Side-chain swaps in a minibinder for a Mediator subunit 15 KIX domain

The starting design is a helical minibinder of 91 residues, directed against a Mediator complex subunit 15 KIX domain-containing protein from Stephania. All structures and effects on binding described here are computed, not measured.

Target sequence: MRMVSRRSERVEPPPPHFPNWRAQLDPASRSRIINKIMETLRRHLPISGPEGLIELQKIAVRFEEKIFDSASSQTDYLRKLSLKMLTMETKSQSTGGHNSSQASSAT

Starting binder sequence: MLSEEEIERTVRWLLLEFIDLGGDDEEGERQLIRIIKDLKKEGSREDALYILDRAEDVVEENPEEYEEILGNPRVRRAFREFVRKARRELQ

Backbone model:
Amino acid sequence: MRMVSRRSERVEPPPPHFPNWRAQLDPASRSRIINKIMETLRRHLPISGPEGLIELQKIAVRFEEKIFDSASSQTDYLRKLSLKMLTMETKSQSTGGHNSSQASSAT
Amino acid sequence: MLSEEEIERTVRWLLLEFIDLGGDDEEGERQLIRIIKDLKKEGSREDALYILDRAEDVVEENPEEYEEILGNPRVRRAFREFVRKARRELQ
């Protein structure tokens, strides 16, 4: 029926009237990101006790929450998180590079 | 007892998390102080105090790298206040 040709795909039942990118980001994606942050924190800190690990998880949640709240779009959110993870890894390399500084201080 | 490598890595992590969590945020500040208190459990009180001293030194020694702290008066004050509060919690 040509009369209803605008109906195909075009009459998608409109989602709620709040096109907030945050509502479109699924909770599983946020959880995976939080777990990735937590794993990175655990690699770089000398914290192994159960209370400390709980606090690290809270830090990971808080960090993700701040990025989620401050980002302007899902693309911006993912970019800020990727830059954070890269910065954490890069700083870890710089700390590892400081091994030679520690060796020289031994003299 | 924490090794020098663990201390330096923790210092740089602490500075990154302070910047990203917003030390001007009471909840973020409390979370970071709890981590510092847990470092006392993993190493010693002296290790945790040394980490705080090193954090201040690293910021001042690397002003371009830590412009997000030094270049913003609110963040700079929040950082100094955070360090003072963390020291008190270790006393």

The binder rests mainly on its first two helices. In helix 1, Trp13 lies against the target's Leu41, Leu45 and Ile59, while Glu17 and Asp20 form salt bridges with the target's Lys84. In helix 2, Ile35 meets the target's Glu55, Leu56 and Ile59, and Glu42 hydrogen-bonds to the target's loop at Ser48 and Gly49. Between these helices, Asp25 pairs with the target's Arg62 and Lys66. Each mutant is built from, and compared with, the best design so far, called the baseline.

1. W13M is predicted to bind much better than the starting design. Methionine keeps the helix 1 contacts that tryptophan made with the target's Leu41 and Leu45, gives up Ile59, and adds His44 and Met88. The binder's Glu17 also comes to rest against the target's Leu41 and Phe63. A slender, flexible side chain probably fits this largely nonpolar patch better than a rigid double ring. This mutant becomes the baseline.

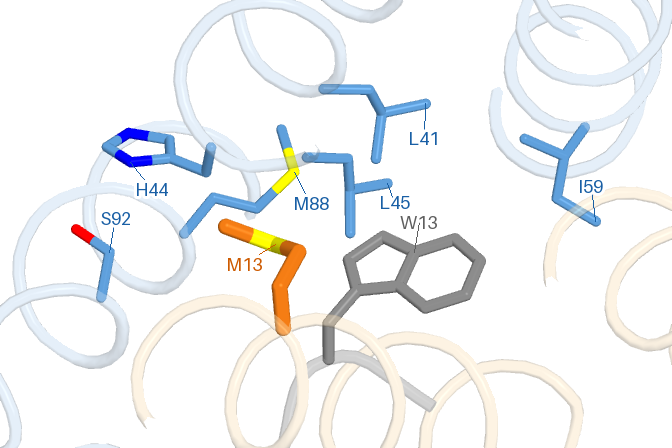
W13M among the target's Leu41, His44, Leu45, Ile59 and Met88, with the old side chain gray, the new one orange and target residues blue. Here and below, any dashes link polar atoms that lie close in one sampled model; the text goes by what most predictions agree on, which may be fewer bonds.

2. T10S is expected to reduce affinity sharply. In the baseline, Thr10 of helix 1 touches the target's Leu45 and Pro46, but the mutant yields no reliable bound structure. Serine lacks threonine's methyl group, which suggests that this small piece of nonpolar surface matters. Thr10 stays.

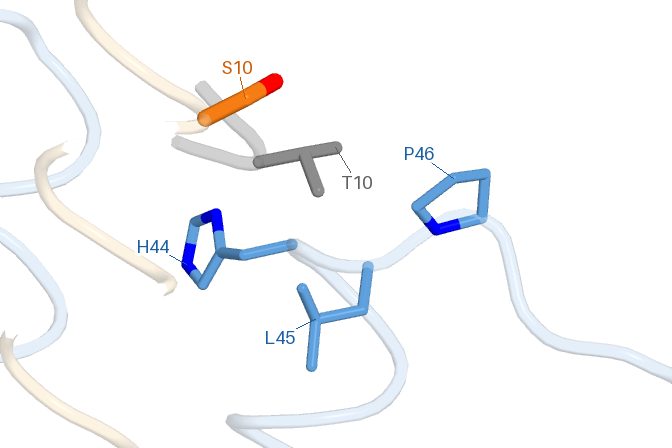
T10S, overlaid on the baseline pose, beside the target's His44, Leu45 and Pro46.

3. L2F scores about level with the baseline. Both side chains reach from the binder's N-terminal loop to the target's Pro46, so the ring finds no new partner. Elsewhere, the binder's Glu17 and Leu21 lose touch with the target's Phe63, at no evident cost. The swap is not kept.

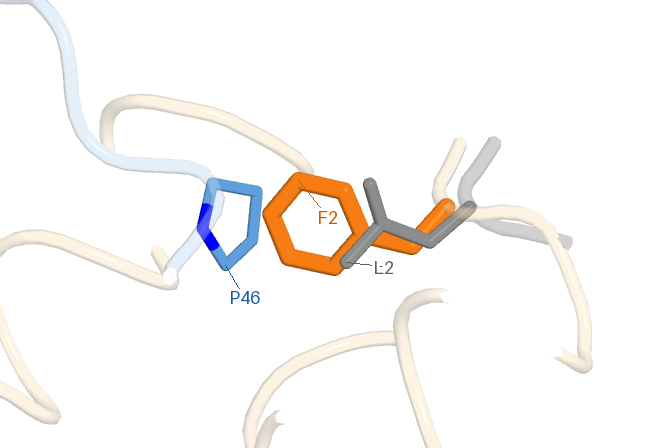
L2F next to the target's Pro46.

4. With E17T, the design is predicted to bind far worse. Glu17 in helix 1 lies against the target's Leu41 and Phe63 and pairs with Lys84; threonine retains only Phe63. Several helix 2 contacts also disappear. The short, branched side chain may leave a gap beside Leu41, although this mutant cannot separate lost packing from lost charge. The baseline stands.

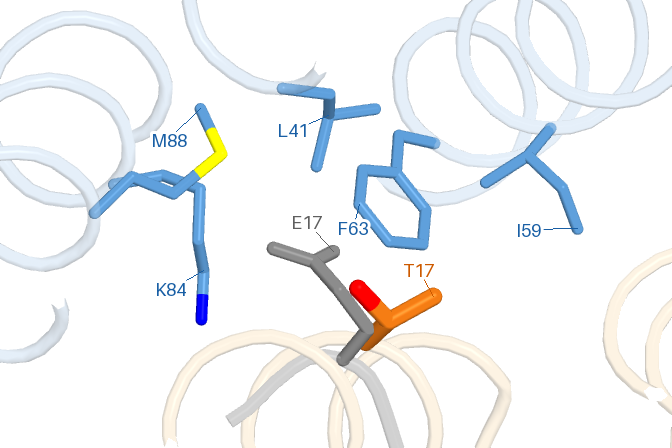
E17T near the target's Leu41, Phe63 and Lys84.

5. R12M+G28A scores far below the baseline. In helix 1, Arg12 hydrogen-bonds to the target's Ser94, whereas methionine cannot replace that bond and only grazes Thr95. In helix 2, Gly28 brushes the target's Ile59 and Arg62, and alanine just Arg62. The salt bridge from the binder's Glu17 to the target's Lys84 also breaks. Either swap could be responsible, and both are dropped.

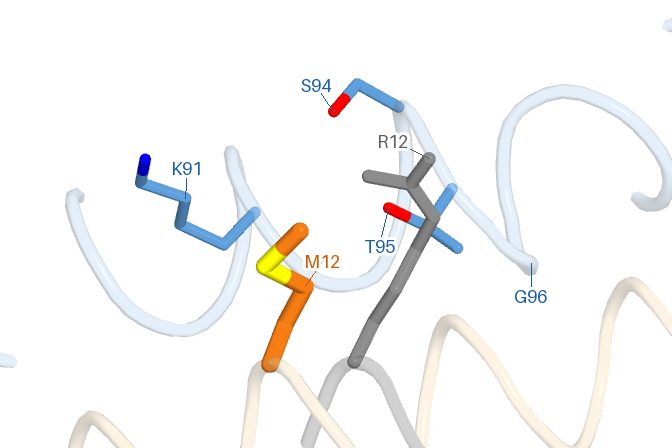
R12M near the target's Lys91, Ser94 and Thr95.

6. R9P+R34Y is expected to hurt binding badly. In the baseline, Arg9 rests on the target's His44 and Ser92, and Arg34 of helix 2 pairs with the target's Glu55. The mutant has no dependable pose to compare. Proline lacks a backbone amide hydrogen and may disrupt helix 1, while tyrosine removes a charge pair. Neither is carried forward.

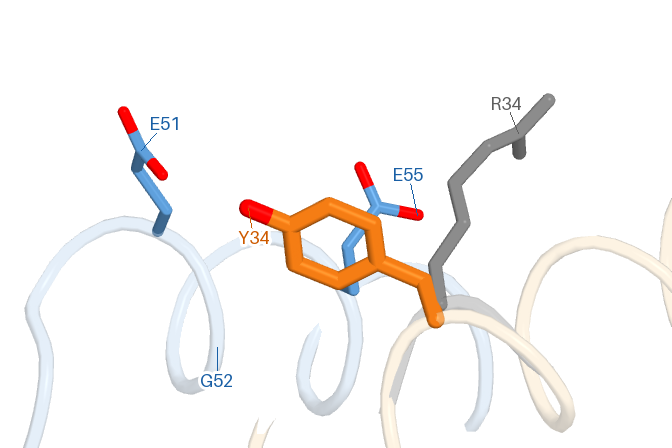
R34Y near the target's Glu51, Gly52 and Glu55.

7. For D25E+I35M, predicted binding is much worse. The binder's loop residue Asp25 had paired with the target's Arg62 and Lys66, and Ile35 had nestled against the target's Glu55, Leu56 and Ile59. The swaps preserve charge and hydrophobicity, yet the mutant cannot be placed with confidence. Length or shape may matter at one or both sites, and the original residues remain.

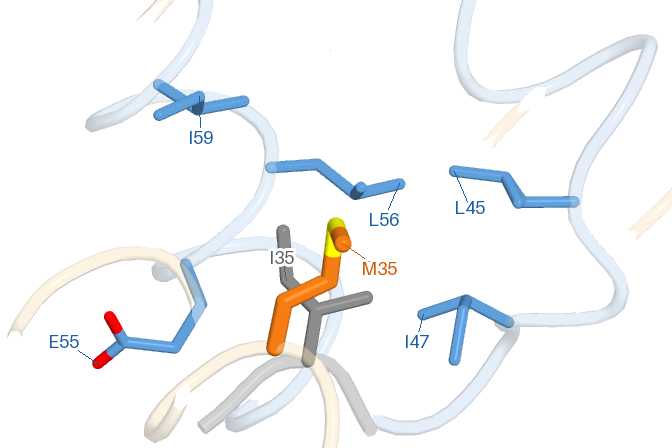
I35M, overlaid on the baseline pose, near the target's Ile47, Glu55, Leu56 and Ile59.

8. L16W+E42P also falls far below the baseline in predicted binding. Leu16 of helix 1 sits on the target's Thr87 and Met88, while Glu42 of helix 2 hydrogen-bonds to the target's Ser48 and Gly49. No trustworthy complex emerges for the mutant. Tryptophan may be too bulky, and proline cannot supply glutamate's hydrogen bonds, but their effects are not separated. The pair is discarded.

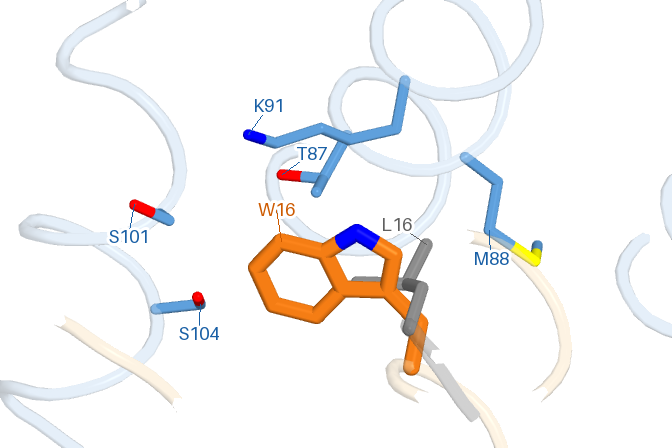
L16W, overlaid on the baseline pose, near the target's Thr87, Met88 and Lys91.

9. D38V is expected to enhance affinity. Asp38 in helix 2 touches the target's Ile47 and Gly52, but holds its negative charge close to the target's Glu51. Valine keeps both contacts without that charge. Relief of repulsion, with a more nonpolar surface against Ile47, is the likely benefit, despite a few lost contacts elsewhere. The baseline is now W13M+D38V.

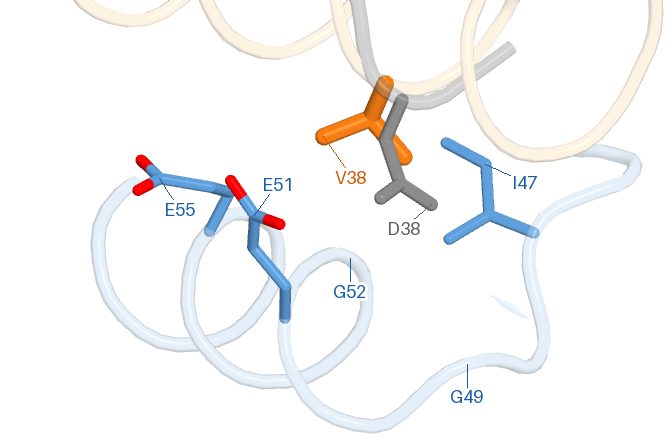
D38V beside the target's Ile47, Glu51 and Gly52.

10. E27D+R34Y is predicted to bind much worse. In helix 2, Asp27 stays against the target's Arg62 and gains a salt bridge with it, while Tyr34 still touches the target's Glu55 but no longer pairs with it. The binder's Leu21 gains contacts too, so the contacts do not readily explain so large a decline. Tyr34 has now appeared in two poorly scoring mutants, though never alone. Neither swap is kept.

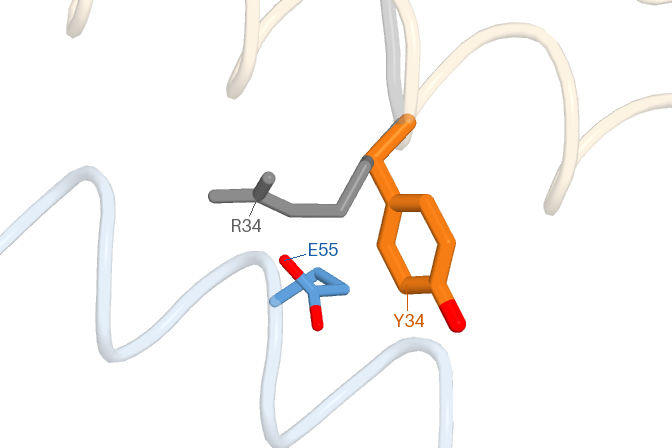
R34Y beside the target's Glu55.

11. R9Y scores well below the baseline, a large drop. Tyrosine retains arginine's contacts with the target's His44 and Ser92 and adds Leu45 and Lys91. Farther along helix 1, however, Asp20 leaves the target's Phe63. Accommodating the ring may shift the helix, and the additional contacts bring no predicted benefit. Arg9 remains.

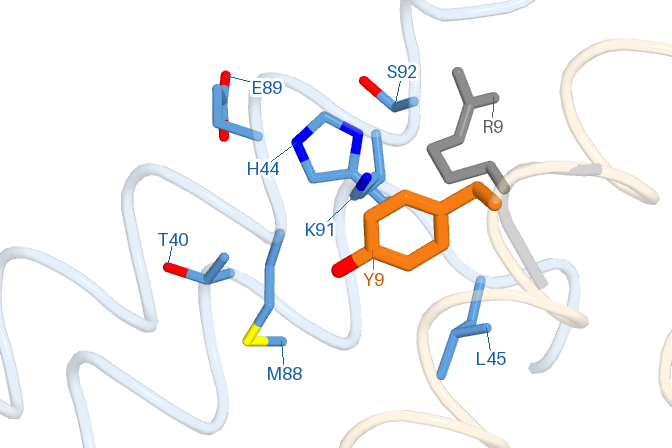
R9Y near the target's His44, Leu45, Lys91 and Ser92, with the earlier binder overlaid on the new pose.

12. R34N leaves predicted affinity essentially unchanged. Asparagine replaces the salt bridge to the target's Glu55 with a hydrogen bond and removes a positive charge from near the target's Lys58. The binder's Glu27 also gains a salt bridge with the target's Arg62. A neutral polar group therefore seems sufficient here, but with no gain the baseline keeps Arg34.

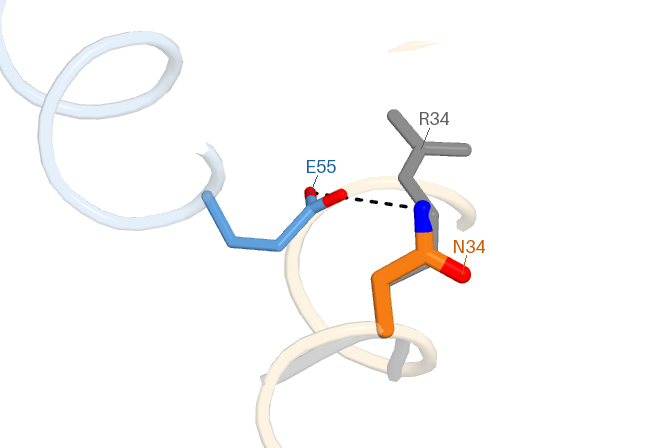
R34N beside the target's Glu55.

13. Q31W is expected to reduce affinity greatly. Gln31 in helix 2 lies along the target's Lys58 and Arg62; tryptophan keeps Lys58 but exchanges Arg62 for Ile59. That exchange alone hardly explains the result, although a bulky ring may be poorly suited to the space between these long, charged side chains. The swap is rejected.

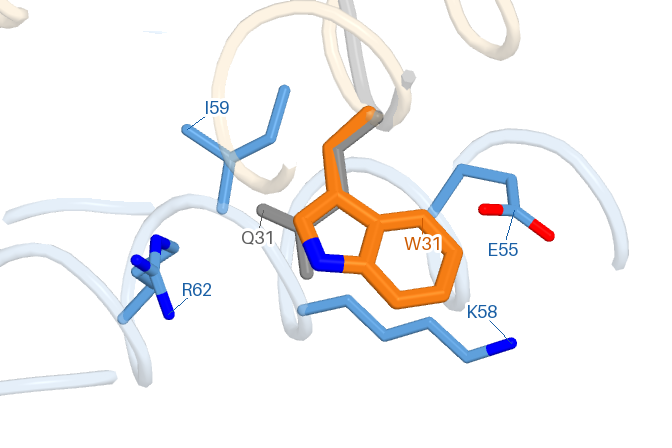
Q31W among the target's Lys58, Ile59 and Arg62.

14. L16K+E17L is predicted to bind better. Lys16 preserves leucine's packing on the target's Thr87 and Met88, and adds hydrogen bonds to Thr87 and the backbone of Lys84. Leu17 gives up the salt bridge to the target's Lys84 but keeps Leu41 and reaches Ile59. The binder's Leu21 also settles against the target's Arg62, Phe63 and Lys66. Neither swap can be credited alone, but the result suggests that E17T suffered more from lost packing than from lost charge. Both join the baseline.

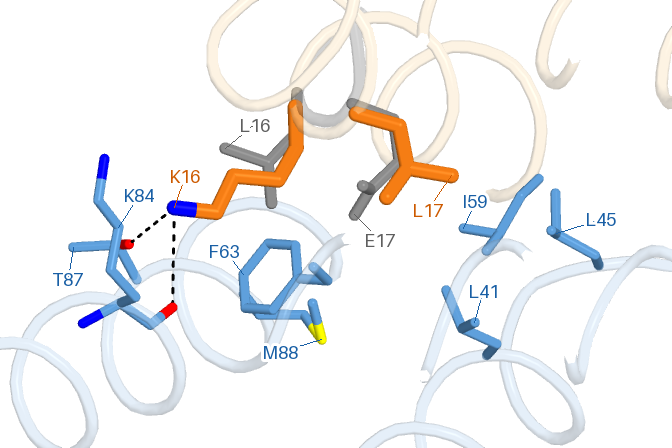
L16K+E17L among the target's Leu41, Ile59, Lys84, Thr87 and Met88.

15. K41R makes no appreciable difference to predicted binding. At this helix 2 position, lysine and arginine each form a salt bridge with the target's Glu51, so one positive group appears to serve as well as the other. The binder keeps Lys41.

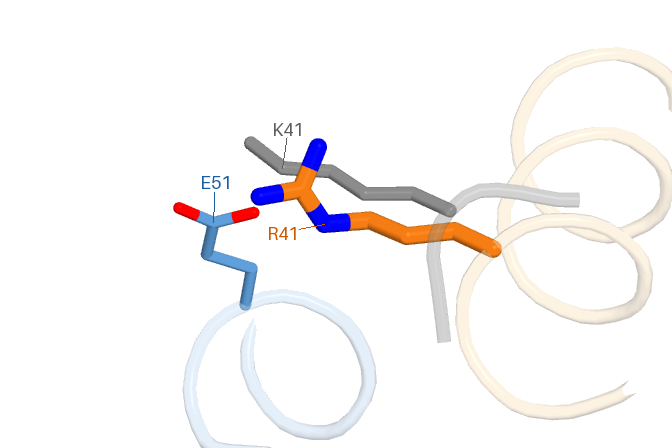
K41R beside the target's Glu51.

16. L2F, repeated on the current baseline, is again predicted to bind about equally well. Phenylalanine, like leucine, contacts only the target's Pro46. The changes elsewhere in the binder have apparently created no use for a larger side chain here, and Leu2 stays.

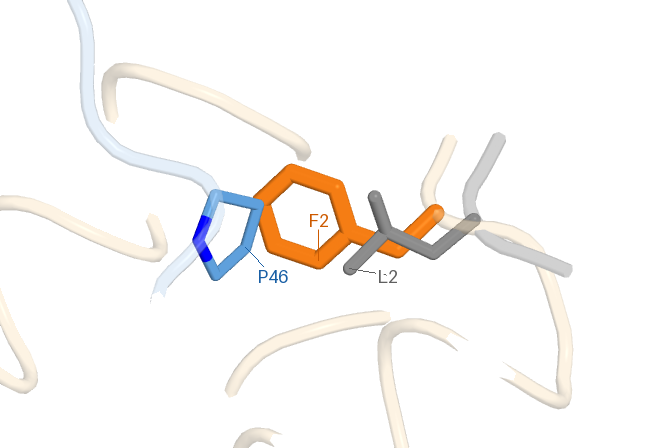
L2F alongside the target's Pro46.

17. Q31D+R34L is expected to hurt binding. Asp31 adds a salt bridge to the target's Arg62 and a contact with Ile59, but the binder's Asp25 loses its own bridge to Arg62, so the two acids may compete. Leu34 scarcely reaches the target's Glu55 and, unlike arginine or asparagine, offers it no polar partner. The binder's Leu21 and Ile35 also shed contacts. Either swap may contribute, and neither is adopted.

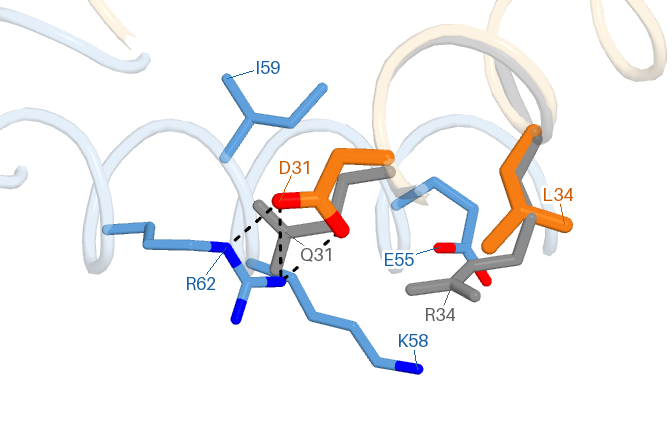
Q31D+R34L near the target's Glu55, Lys58, Ile59 and Arg62.

18. K41H+E65Q scores on a par with the baseline. The binder's His41 makes no consistent contact, giving up lysine's salt bridge with the target's Glu51. In helix 4, Glu65 only skims the target's Lys91, and glutamine only skims Ser92. Both positions seem peripheral, unless their effects cancel. The baseline is unchanged.

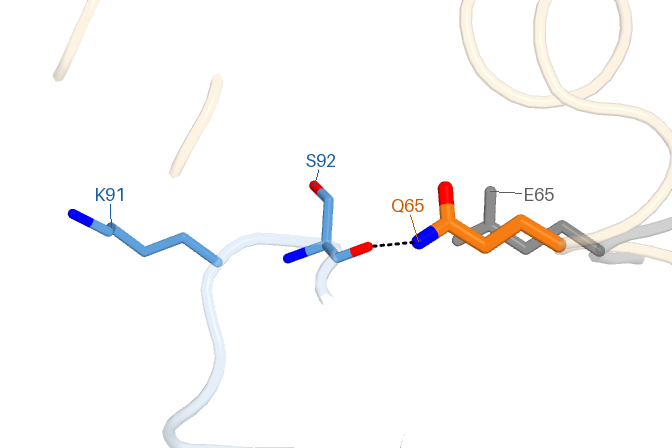
E65Q near the target's Lys91 and Ser92.

The best design overall is W13M+L16K+E17L+D38V. Its interface is modelled with confidence, and it is predicted to bind far better than the starting design.

Final binder sequence: MLSEEEIERTVRMLLKLFIDLGGDDEEGERQLIRIIKVLKKEGSREDALYILDRAEDVVEENPEEYEEILGNPRVRRAFREFVRKARRELQ

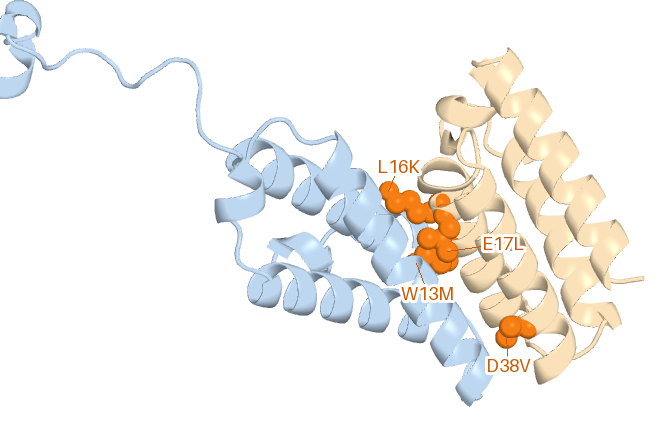
The final complex, with the target pale blue, the binder pale orange and side chains that differ from the start shown as orange spheres.

For this target, the predictions favor close-fitting nonpolar side chains at the center of the interface. Methionine at binder position 13 and leucine at 17 together cover the target's Leu41, Leu45, Ile59 and Met88, with Thr10 against Leu45 and Pro46 and Leu21 against Phe63. On helix 2, Ile35, Val38 and Leu39 continue that surface toward the target's Ile47, and position 38 fares better without a negative charge near the target's Glu51.

Around this center, the favored design places polar groups. Lys16, tested only together with Leu17, hydrogen-bonds to the target's Thr87 and Lys84 backbone. Asp20, Asp25 and Glu27 meet the target's Lys84, Arg62 and Lys66, and Glu42 binds the backbone of its loop. Position 34 accepts arginine or asparagine opposite the target's Glu55, while binder positions 2, 41 and 65 appear tolerant of the swaps tried.

The predictions argue against shortening the side chain at 10 to serine or at 17 to threonine, and against the bulky aromatics tried at 9, 13 and 31. Prolines in the contacting helices are also suspect, although they were tested only in pairs of swaps. An added contact or salt bridge is no assurance of better predicted binding.